User: A phenylalanine on a helix of my target, a response regulatory domain-containing protein from Hyphomicrobiales, lies against several side chains of a nanobody.

Target: MNSDQPQQPMKILLVDDDPAEHLLLRRTLDKVDGPPLELDYVADIASAVESVKAGGIDIVFLDNRLVPNNDFRETAPQLREAGFIGPIGIISSDISGSYFQEFPEFGVDFRIGKSEIDRTTISFIIAEYTRNQLSDNCAEDFS

Starting nanobody: DVQLQASGGGSVQAGGSLRLSCVASQNFSDSNAMGWYRQVPGSQRERVALIFKELEMYAGSVEGRFTISRDNAKNSIYLQMNNLKPEDSAVYYCRAYSDRDYWGQGTQVTVSS

Backbone model:
């Protein structure tokens, strides 16, 4: 039912130089139950920095390989330097590299393989990052 | 019901290491989320680390010092805690998530300076 406050959709920023990934994530987000999830998309880190400076972004999904950058160790700190304080997640086709274990040191909050991005995983991420706003009640079920 | 048993806590000097273990009474697979939370009296329970399939999450306060791992054959998760600081002192709880949340009873970690 409605509350006293307006429903506020969570806004996700996808940073990925492959526009097919934008379409795939949009389709996945459309399957997630609950309040609508807004998706913004940029193809490079410079545009992502401008987006987070503009405000209104709740979570960043950051592709690990963004030409010409090598990986998240070059890109994620730029978002923190721009003042972004929300969760940053690294998305990659292959997360087996040993350097992925370093992600918390670079201001990254989670990592996920592209094949793991589905309704259930996205719902889990959203629930984990919104629990403090609702209350200290028990976590919701996944289905 | 699922029962979770956390162990491995104790007292250690700052800079030391501990390894926490959590064993589930029923089979959990990679399709189930599991993780570690910690709580200092008077504060809310803080997420420390979670694992769900290939998804790993860590709190920023961990600063790369902790590593979560999973052994599905033993229905267990672990938290390797290195370079411990007094601020890491807390009761650490393991969590398993499936159709609902399950919490262990917790294990005390005390880091002295």
């Amino acid at each position: 039912m409605n509350s006293d406050q307006p429903q506020q959709p969570m806004k996700i920023l996808l940073v990925d130089d492959d526009p097919a990934e934008h379409l795939l994530l949009r389709r996945t987000l459309d399957k997630v139950d609950g309040p609508p999830l807004e998706l913004d998309y940029v193809a490079d880190i410079a545009s992502a920095v401008e987006s987070v400076k503009a405000g209104g972004i709740d979570i960043v999904f950051l592709d690990n390989r963004l030409v010409p950058n090598n990986d998240f160790r070059e890109t994620a700190p730029q978002l923190r330097e721009a003042g972004f304080i929300g969760p940053i997640g690294i998305i990659s086709s292959d997360i087996s590299g040993s350097y992925f274990q370093e992600f918390p040191e670079f201001g990254v909050d989670f990592r996920i393989g592209k094949s793991e991005i589905d309704r259930t995983t996205i719902s889990f991420i959203i629930a984990e990052y919104t629990r403090n706003q609702l209350s200290d009640n028990c976590a919701e079920d996944f289905s | 019901d699922v029962q979770l048993q956390a162990s491995g806590g104790g007292s250690v000097q700052a800079g030391g290491s501990l390894r926490l273990s959590c064993v589930a009474s029923q089979n959990f697979s990679d399709s189930n989320a599991m993780g570690w939370y910690r709580q200092v009296p008077g504060s809310q329970r803080e997420r420390v680390a979670l694992i769900f399939k290939e998804l790993e999450m860590y709190a920023g306060s961990v600063e790369g010092r902790f590593t979560i791992s999973r052994d599905n054959a033993k229905n267990s998760i672990y938290l390797q805690m290195n370079n411990l600081k007094p601020e890491d002192s807390a009761v650490y709880y393991c969590r398993a998530y499936s159709d609902r949340d399950y919490w262990g009873q917790g294990t005390q970690v005390t880091v002295s300076s």

How do they meet?

Reply: Numbering sequentially along each chain, that is target Phe124. The nanobody's CDR2 covers it and nearby Phe110 and Ile125, and pairs backbones with target Asp109 and Arg111. All structures and binding effects here are predicted, not measured. Each step mutates the incumbent, the best nanobody so far.

User: Binder Leu55 and Met57 both touch target Phe110, Phe124 and Ile125, while Asp99 has no steady partner. Are L55I, M57L and D99N together likely to reinforce binding?

Reply: No, they likely undermine it severely, and no reliable pose emerges. The hydrophobic patch may be sensitive to shape, but no single mutation can be blamed.

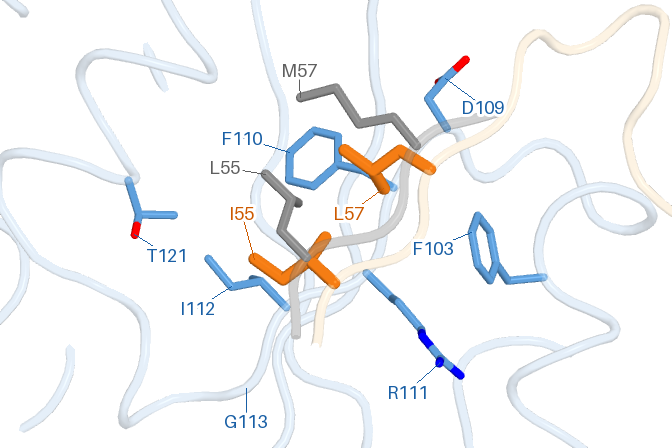
L55I and M57L overlaid on the incumbent's pose near target Phe110 and Ile112, with old side chains gray, new ones orange and target residues blue. The close-ups each come from a single predicted structure, whose polar contacts are dashed; the description keeps to bonds found in a majority of the models.

User: Binder Glu54 rests against target Ile95 and Glu116. Claim: the E54S variant binds better. Agree or disagree?

Reply: Agree, it is predicted to bind far better and becomes the incumbent. Ser54 hydrogen-bonds to target Glu116 and the Gly113 backbone, and binder Leu55 now reaches target Ile112. Removing repulsion between two glutamates probably lets the loop settle closer.

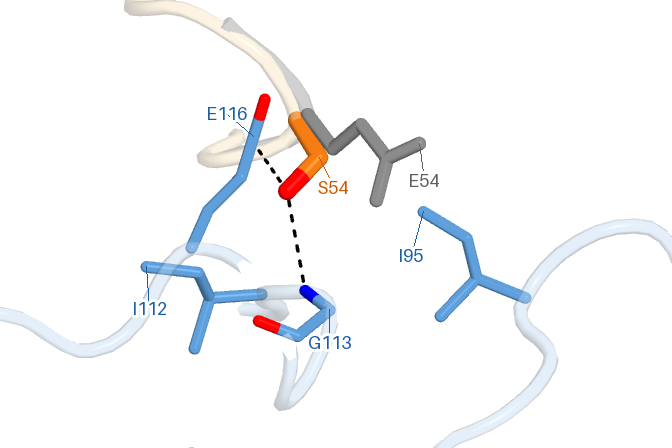
E54S beside target Gly113 and Glu116.

User: Binder Leu55 contacts target Phe110, Ile112, Phe124 and Ile125. Does L55S hurt or help?

Reply: It hurts predicted binding greatly. Ser55 hydrogen-bonds to the target's Arg111 backbone, but loses all four hydrophobic partners, and the pose shifts. One polar bond apparently cannot replace that packing.

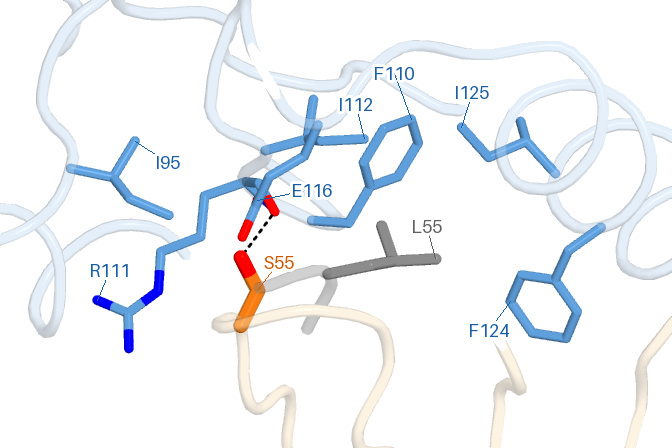
L55S among target Phe110, Arg111 and Ile112.

User: Is L55R, in that same hydrophobic cluster, likely to reinforce the interaction?

Reply: No, it likely undermines it badly, leaving no dependable pose. Burying a charge among nonpolar side chains is presumably too costly.

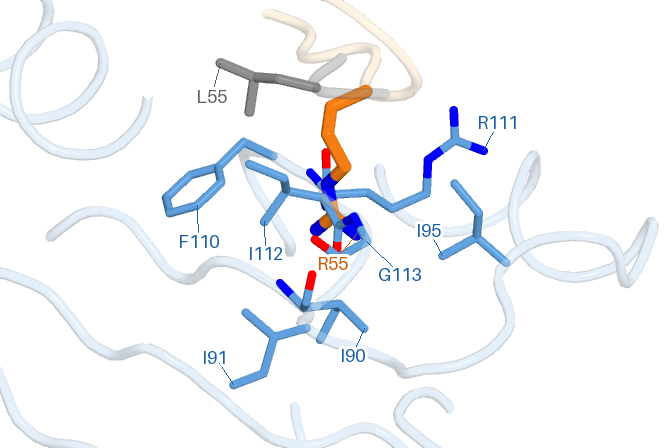
L55R overlaid on the incumbent's pose near target Phe110 and Ile112.

User: Binder Ser54 bonds to target Gly113 and Glu116. Would you agree that S54Y makes a better binder?

Reply: Disagree; it is modelled as far worse. Tyr54 leans on target Ile95 and Glu116, keeping its backbone bond but losing serine's side-chain bonds. Binder Leu55 also leaves target Ile112, suggesting that bulk props the loop away.

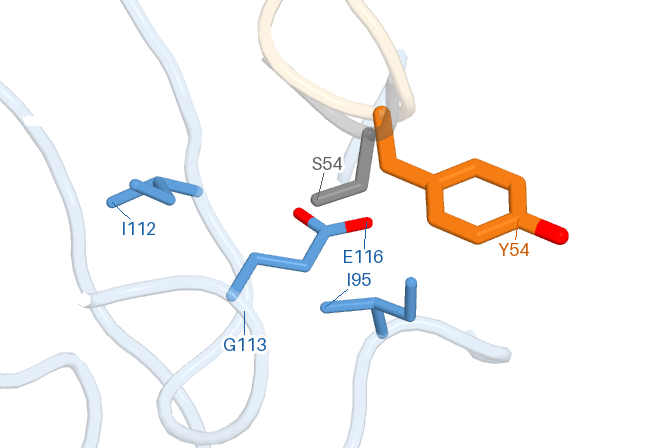
S54Y beside target Ile95 and Glu116.

User: Binder Met57 spans target Phe110, Phe124, Ile125, Glu128 and Tyr129. Say whether M57N hurts or helps.

Reply: It hurts, with a large predicted loss. Asn57 only grazes target Tyr129, the pose moves, and the backbone bond from binder Glu56 to target Arg111 disappears. A short polar amide seems ill suited to this greasy surface.

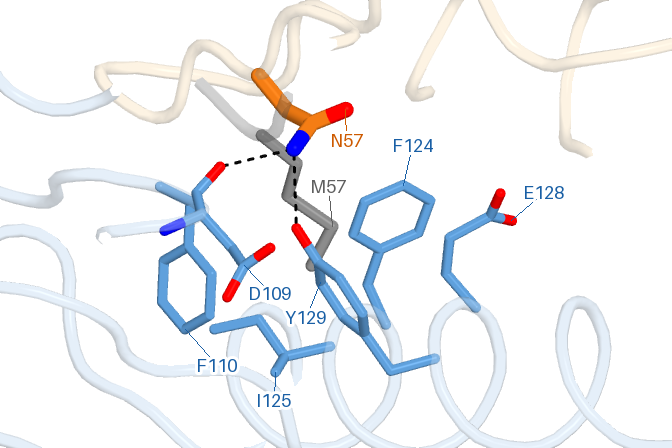
M57N near target Phe110 and Tyr129.

User: Binder Glu56 touches target Phe103 and holds Arg111 by a salt bridge and a backbone bond. Is E56L likely to strengthen the interaction?

Reply: Yes, it likely does, and it carries forward. Leu56 gives up the salt bridge but keeps the backbone bond and both packing partners. Leucine probably suits the aromatic ring and arginine's aliphatic stem better.

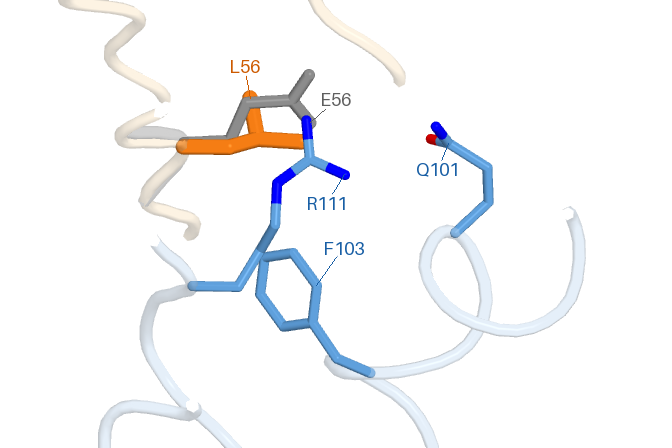
E56L beside target Phe103 and Arg111.

User: Binder Ala33 touches target Phe124, Lys53 touches target Glu116, and Asp101 has no steady contact. Claim: A33P, K53R and D101I together bind better.

Reply: Agree, the prediction improves, and all three enter the incumbent. In a shifted pose, Pro33 adds target Phe142 and Arg53 forms a salt bridge with target Asp118. Ile101 lies along target Asp136 to Cys138, bonding backbone to backbone with Asp136. Engaging the target's tail may explain the gain, though the credit cannot be divided.

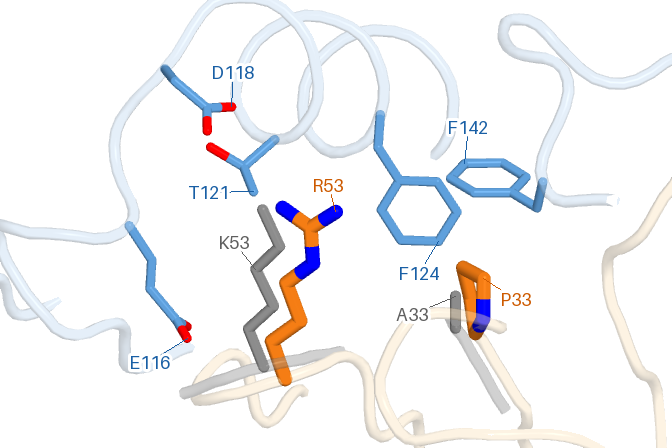
A33P and K53R near target Asp118, Phe124 and Phe142.

User: Binder Tyr97 now contacts target Phe124, Cys138 and Phe142, and hydrogen-bonds to Glu128. Does Y97R hurt or help?

Reply: It hurts in the prediction. Arg97 loses those contacts and sits near the like-charged target Arg131. Lost ring packing and added repulsion probably both matter.

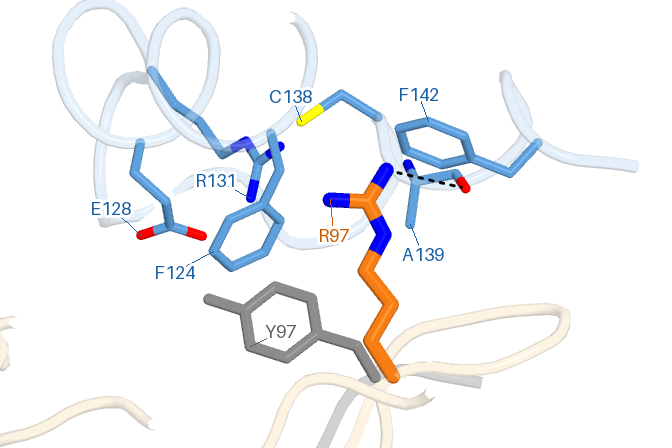
Y97R near target Glu128, Arg131 and Phe142.

User: Binder Pro33 touches target Phe124 and Phe142, Leu56 touches target Phe103 and Arg111, and Ser98 pairs backbones with target Phe142. Are P33I, L56W and S98E likely to reinforce binding?

Reply: No, they likely weaken it sharply. Trp56 adds target Gln101, but Ile33 and Glu98 both lose target Phe142, and the pose changes. A loosened hold on the tail is one plausible cause.

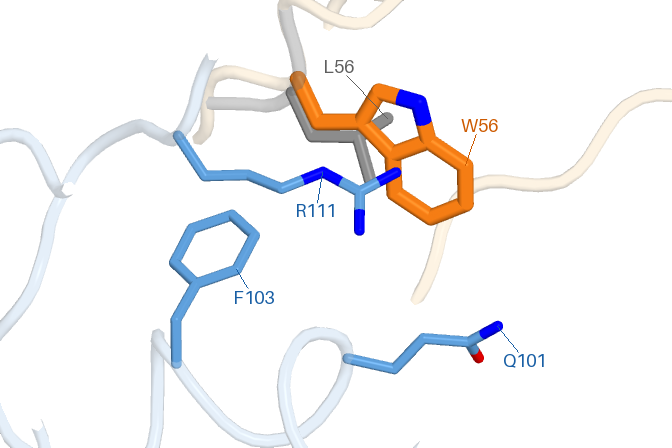
L56W beside target Gln101, Phe103 and Arg111.

User: Binder Leu56 and Ser98 keep those partners, and Ile101 lines target Asp136 to Cys138. Claim: L56I, S98A and I101D make a better binder.

Reply: Disagree; predicted binding is about equal, so the incumbent stays. Ile56 and Ala98 preserve their contacts, while Asp101 only brushes the tail. Unless effects cancel, isoleucine at 101 is dispensable.

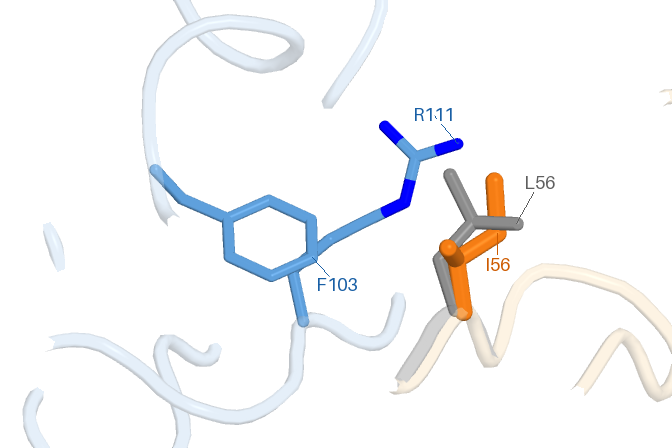
L56I beside target Phe103 and Arg111.

User: Binder Pro33 meets target Phe124 and Phe142, Leu55 fills the hydrophobic cluster, and Asp99 skims the tail. Do P33M, L55E and D99Q hurt or help?

Reply: They hurt predicted binding heavily, and no credible pose remains. Burying glutamate at 55 is the natural suspect, given serine and arginine there, but it is not isolated.

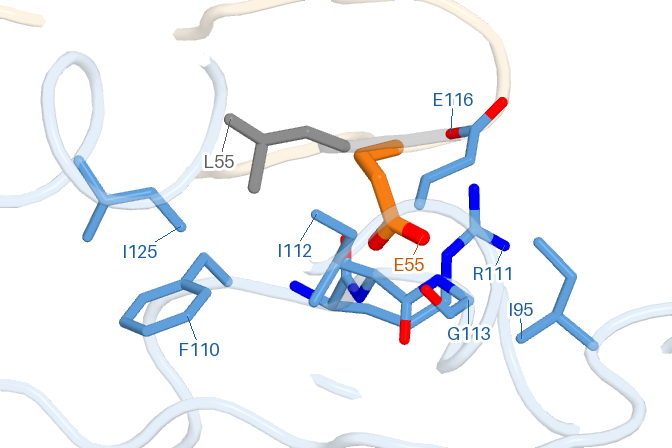
L55E overlaid on the incumbent's pose near target Phe110, Ile112 and Ile125.

User: Binder Ser54 bonds to target Arg111, Gly113 and Glu116, while Asp99 skims the tail and Ile101 lies along it. Are S54G, D99S and I101K likely to reinforce the interaction?

Reply: No, they likely leave it as is, and none is kept. Gly54 retains only a backbone bond to target Glu116, Ser99 remains peripheral, and Lys101 keeps the backbone pairing. Smallness may be what matters at 54, although a new salt bridge from binder Arg95 to target Asp136 could mask a loss.

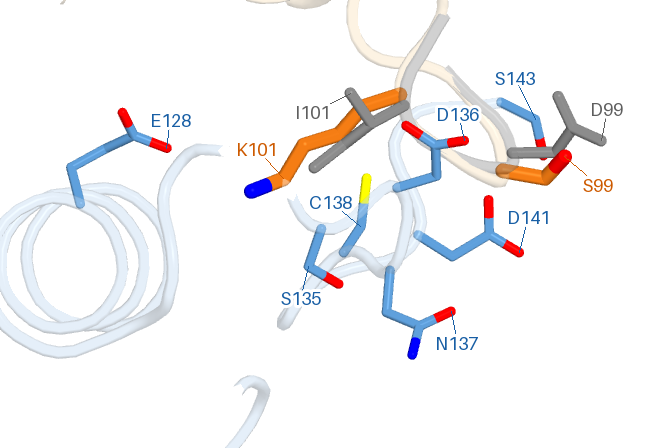
D99S and I101K near target Asp136, Cys138 and Asp141.

User: Binder Met57 covers target Phe110, Ile125, Glu128 and Tyr129, while Ser98 and Ile101 pair with the tail's backbone. Do you agree that M57I, S98A and I101V bind better?

Reply: Disagree; they are computed to be about equal, so the incumbent stands. Ile57 keeps target Phe110 and Tyr129, and Ala98 and Val101 keep their backbone bonds. A shorter hydrophobic residue seems tolerable at 57, at least in this combination.

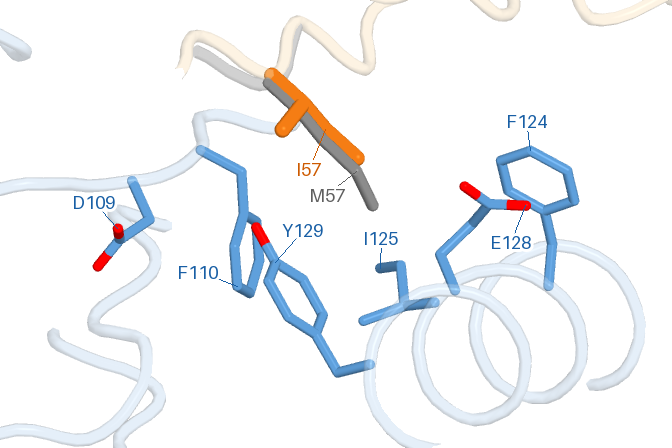
M57I near target Phe110 and Tyr129.

User: Binder Phe52 sits against target Thr121, Phe124 and Phe142. Say whether F52V hurts or helps.

Reply: It hurts, and the expected loss is large. Val52 reaches only target Phe124, the pose slips, and binder Pro33 loses target Phe142. The ring probably bridges helix and tail, a distance valine cannot span.

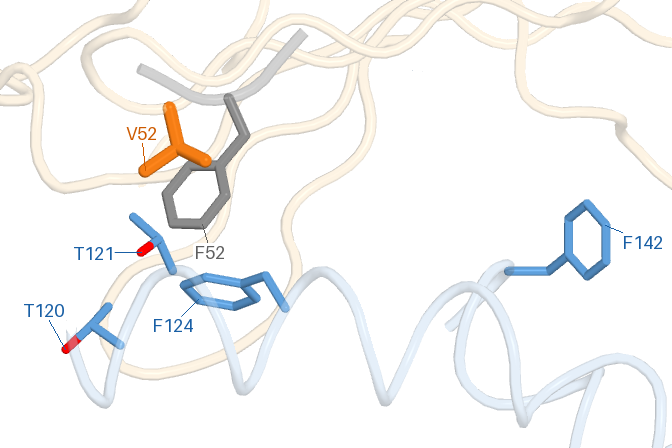
F52V among target Thr121, Phe124 and Phe142.

User: Binder Ser54 bonds to target Arg111, Gly113 and Glu116, Ser98 pairs with target Phe142, and Asp99 skims the tail. Are S54D, S98P and D99E likely to reinforce binding?

Reply: No, they likely undermine it. Asp54 keeps the first two bonds but puts negative charge beside target Glu116. Pro98, which has no backbone NH, and Glu99 make no steady contacts. Repulsion and a looser tail could each contribute.

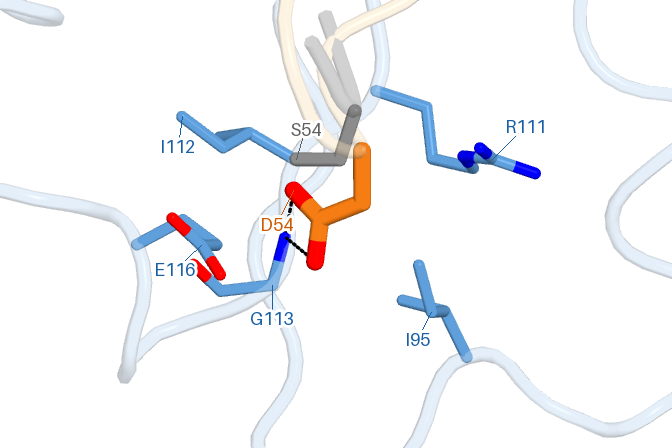
S54D beside target Gly113 and Glu116.

User: Binder Asn32 bonds to the target's Phe142 backbone, Phe52 links helix and tail, and Arg100 forms a salt bridge with target Asp136. Claim: N32W, F52I and R100A bind better.

Reply: Disagree; the model has them far worse. The pose shifts, Trp32 and Ala100 lose their partners, and Ile52 retains only target Phe124. That echoes valine at 52, though the other mutations may share the blame.

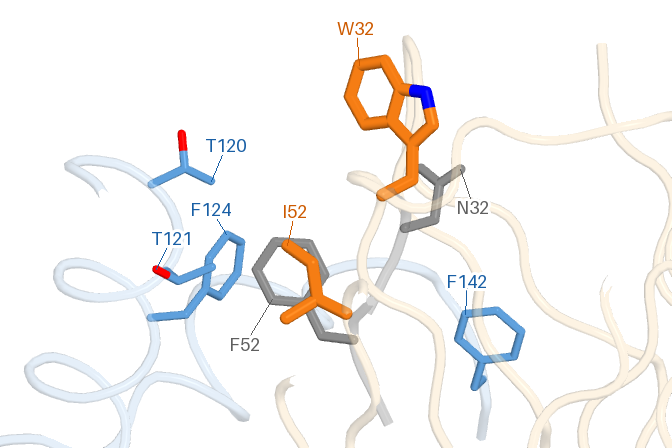
N32W and F52I near target Phe124 and Phe142.

User: Binder Phe52 and Ser98 both hold target Phe142, and Ser54 bonds around target Gly113 and Glu116. Do F52V, S54R and S98G hurt or help?

Reply: They hurt predicted binding severely, with no trustworthy pose. F52V is damaging alone, and a bulky arginine at 54 may compound it.

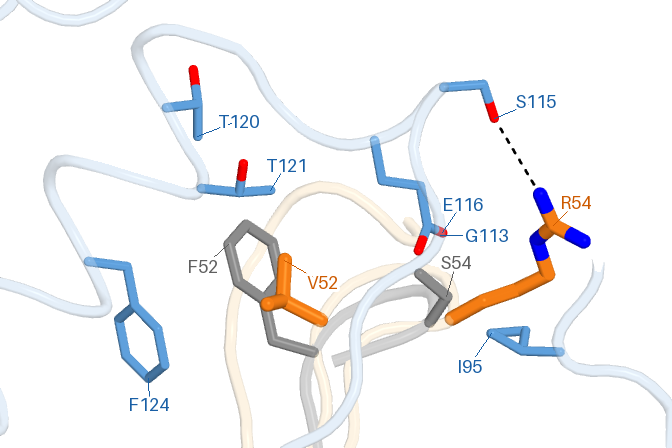
F52V and S54R overlaid on the incumbent's pose near target Glu116 and Phe124.

User: Which design is best overall, and what does this target want?

Reply: The best carries A33P, K53R, E54S, E56L and D101I. It is predicted to bind far better than the start, with a confidently modelled interface.

Final nanobody: DVQLQASGGGSVQAGGSLRLSCVASQNFSDSNPMGWYRQVPGSQRERVALIFRSLLMYAGSVEGRFTISRDNAKNSIYLQMNNLKPEDSAVYYCRAYSDRIYWGQGTQVTVSS

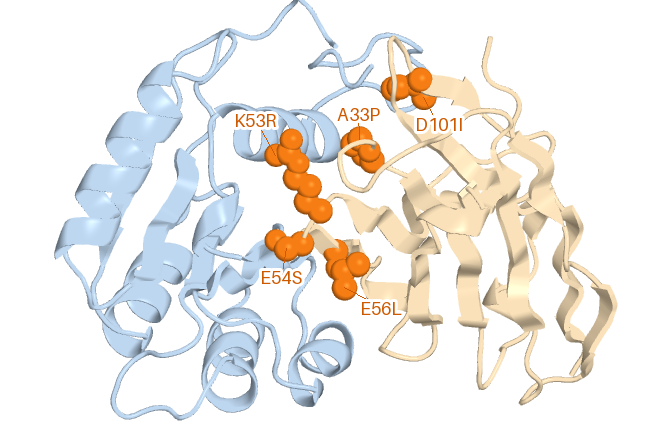
The final complex, with the target pale blue, the binder pale orange and side chains that differ from the start as orange spheres.

The predictions favor a hydrophobic CDR2 on the patch around target Phe110 and Phe124: phenylalanine at binder position 52, leucine at 55, and methionine or perhaps isoleucine at 57. Binder position 54 suits a small, uncharged residue beside target Glu116, and 56 suits leucine or a similar side chain against target Phe103 and Arg111. Binder Tyr97 links the helix to the tail, while 99 and 101 appear more forgiving.

They disfavor polar or charged residues at binder positions 55 and 57, bulk or negative charge at 54, and loss of the aromatic rings at 52 and 97.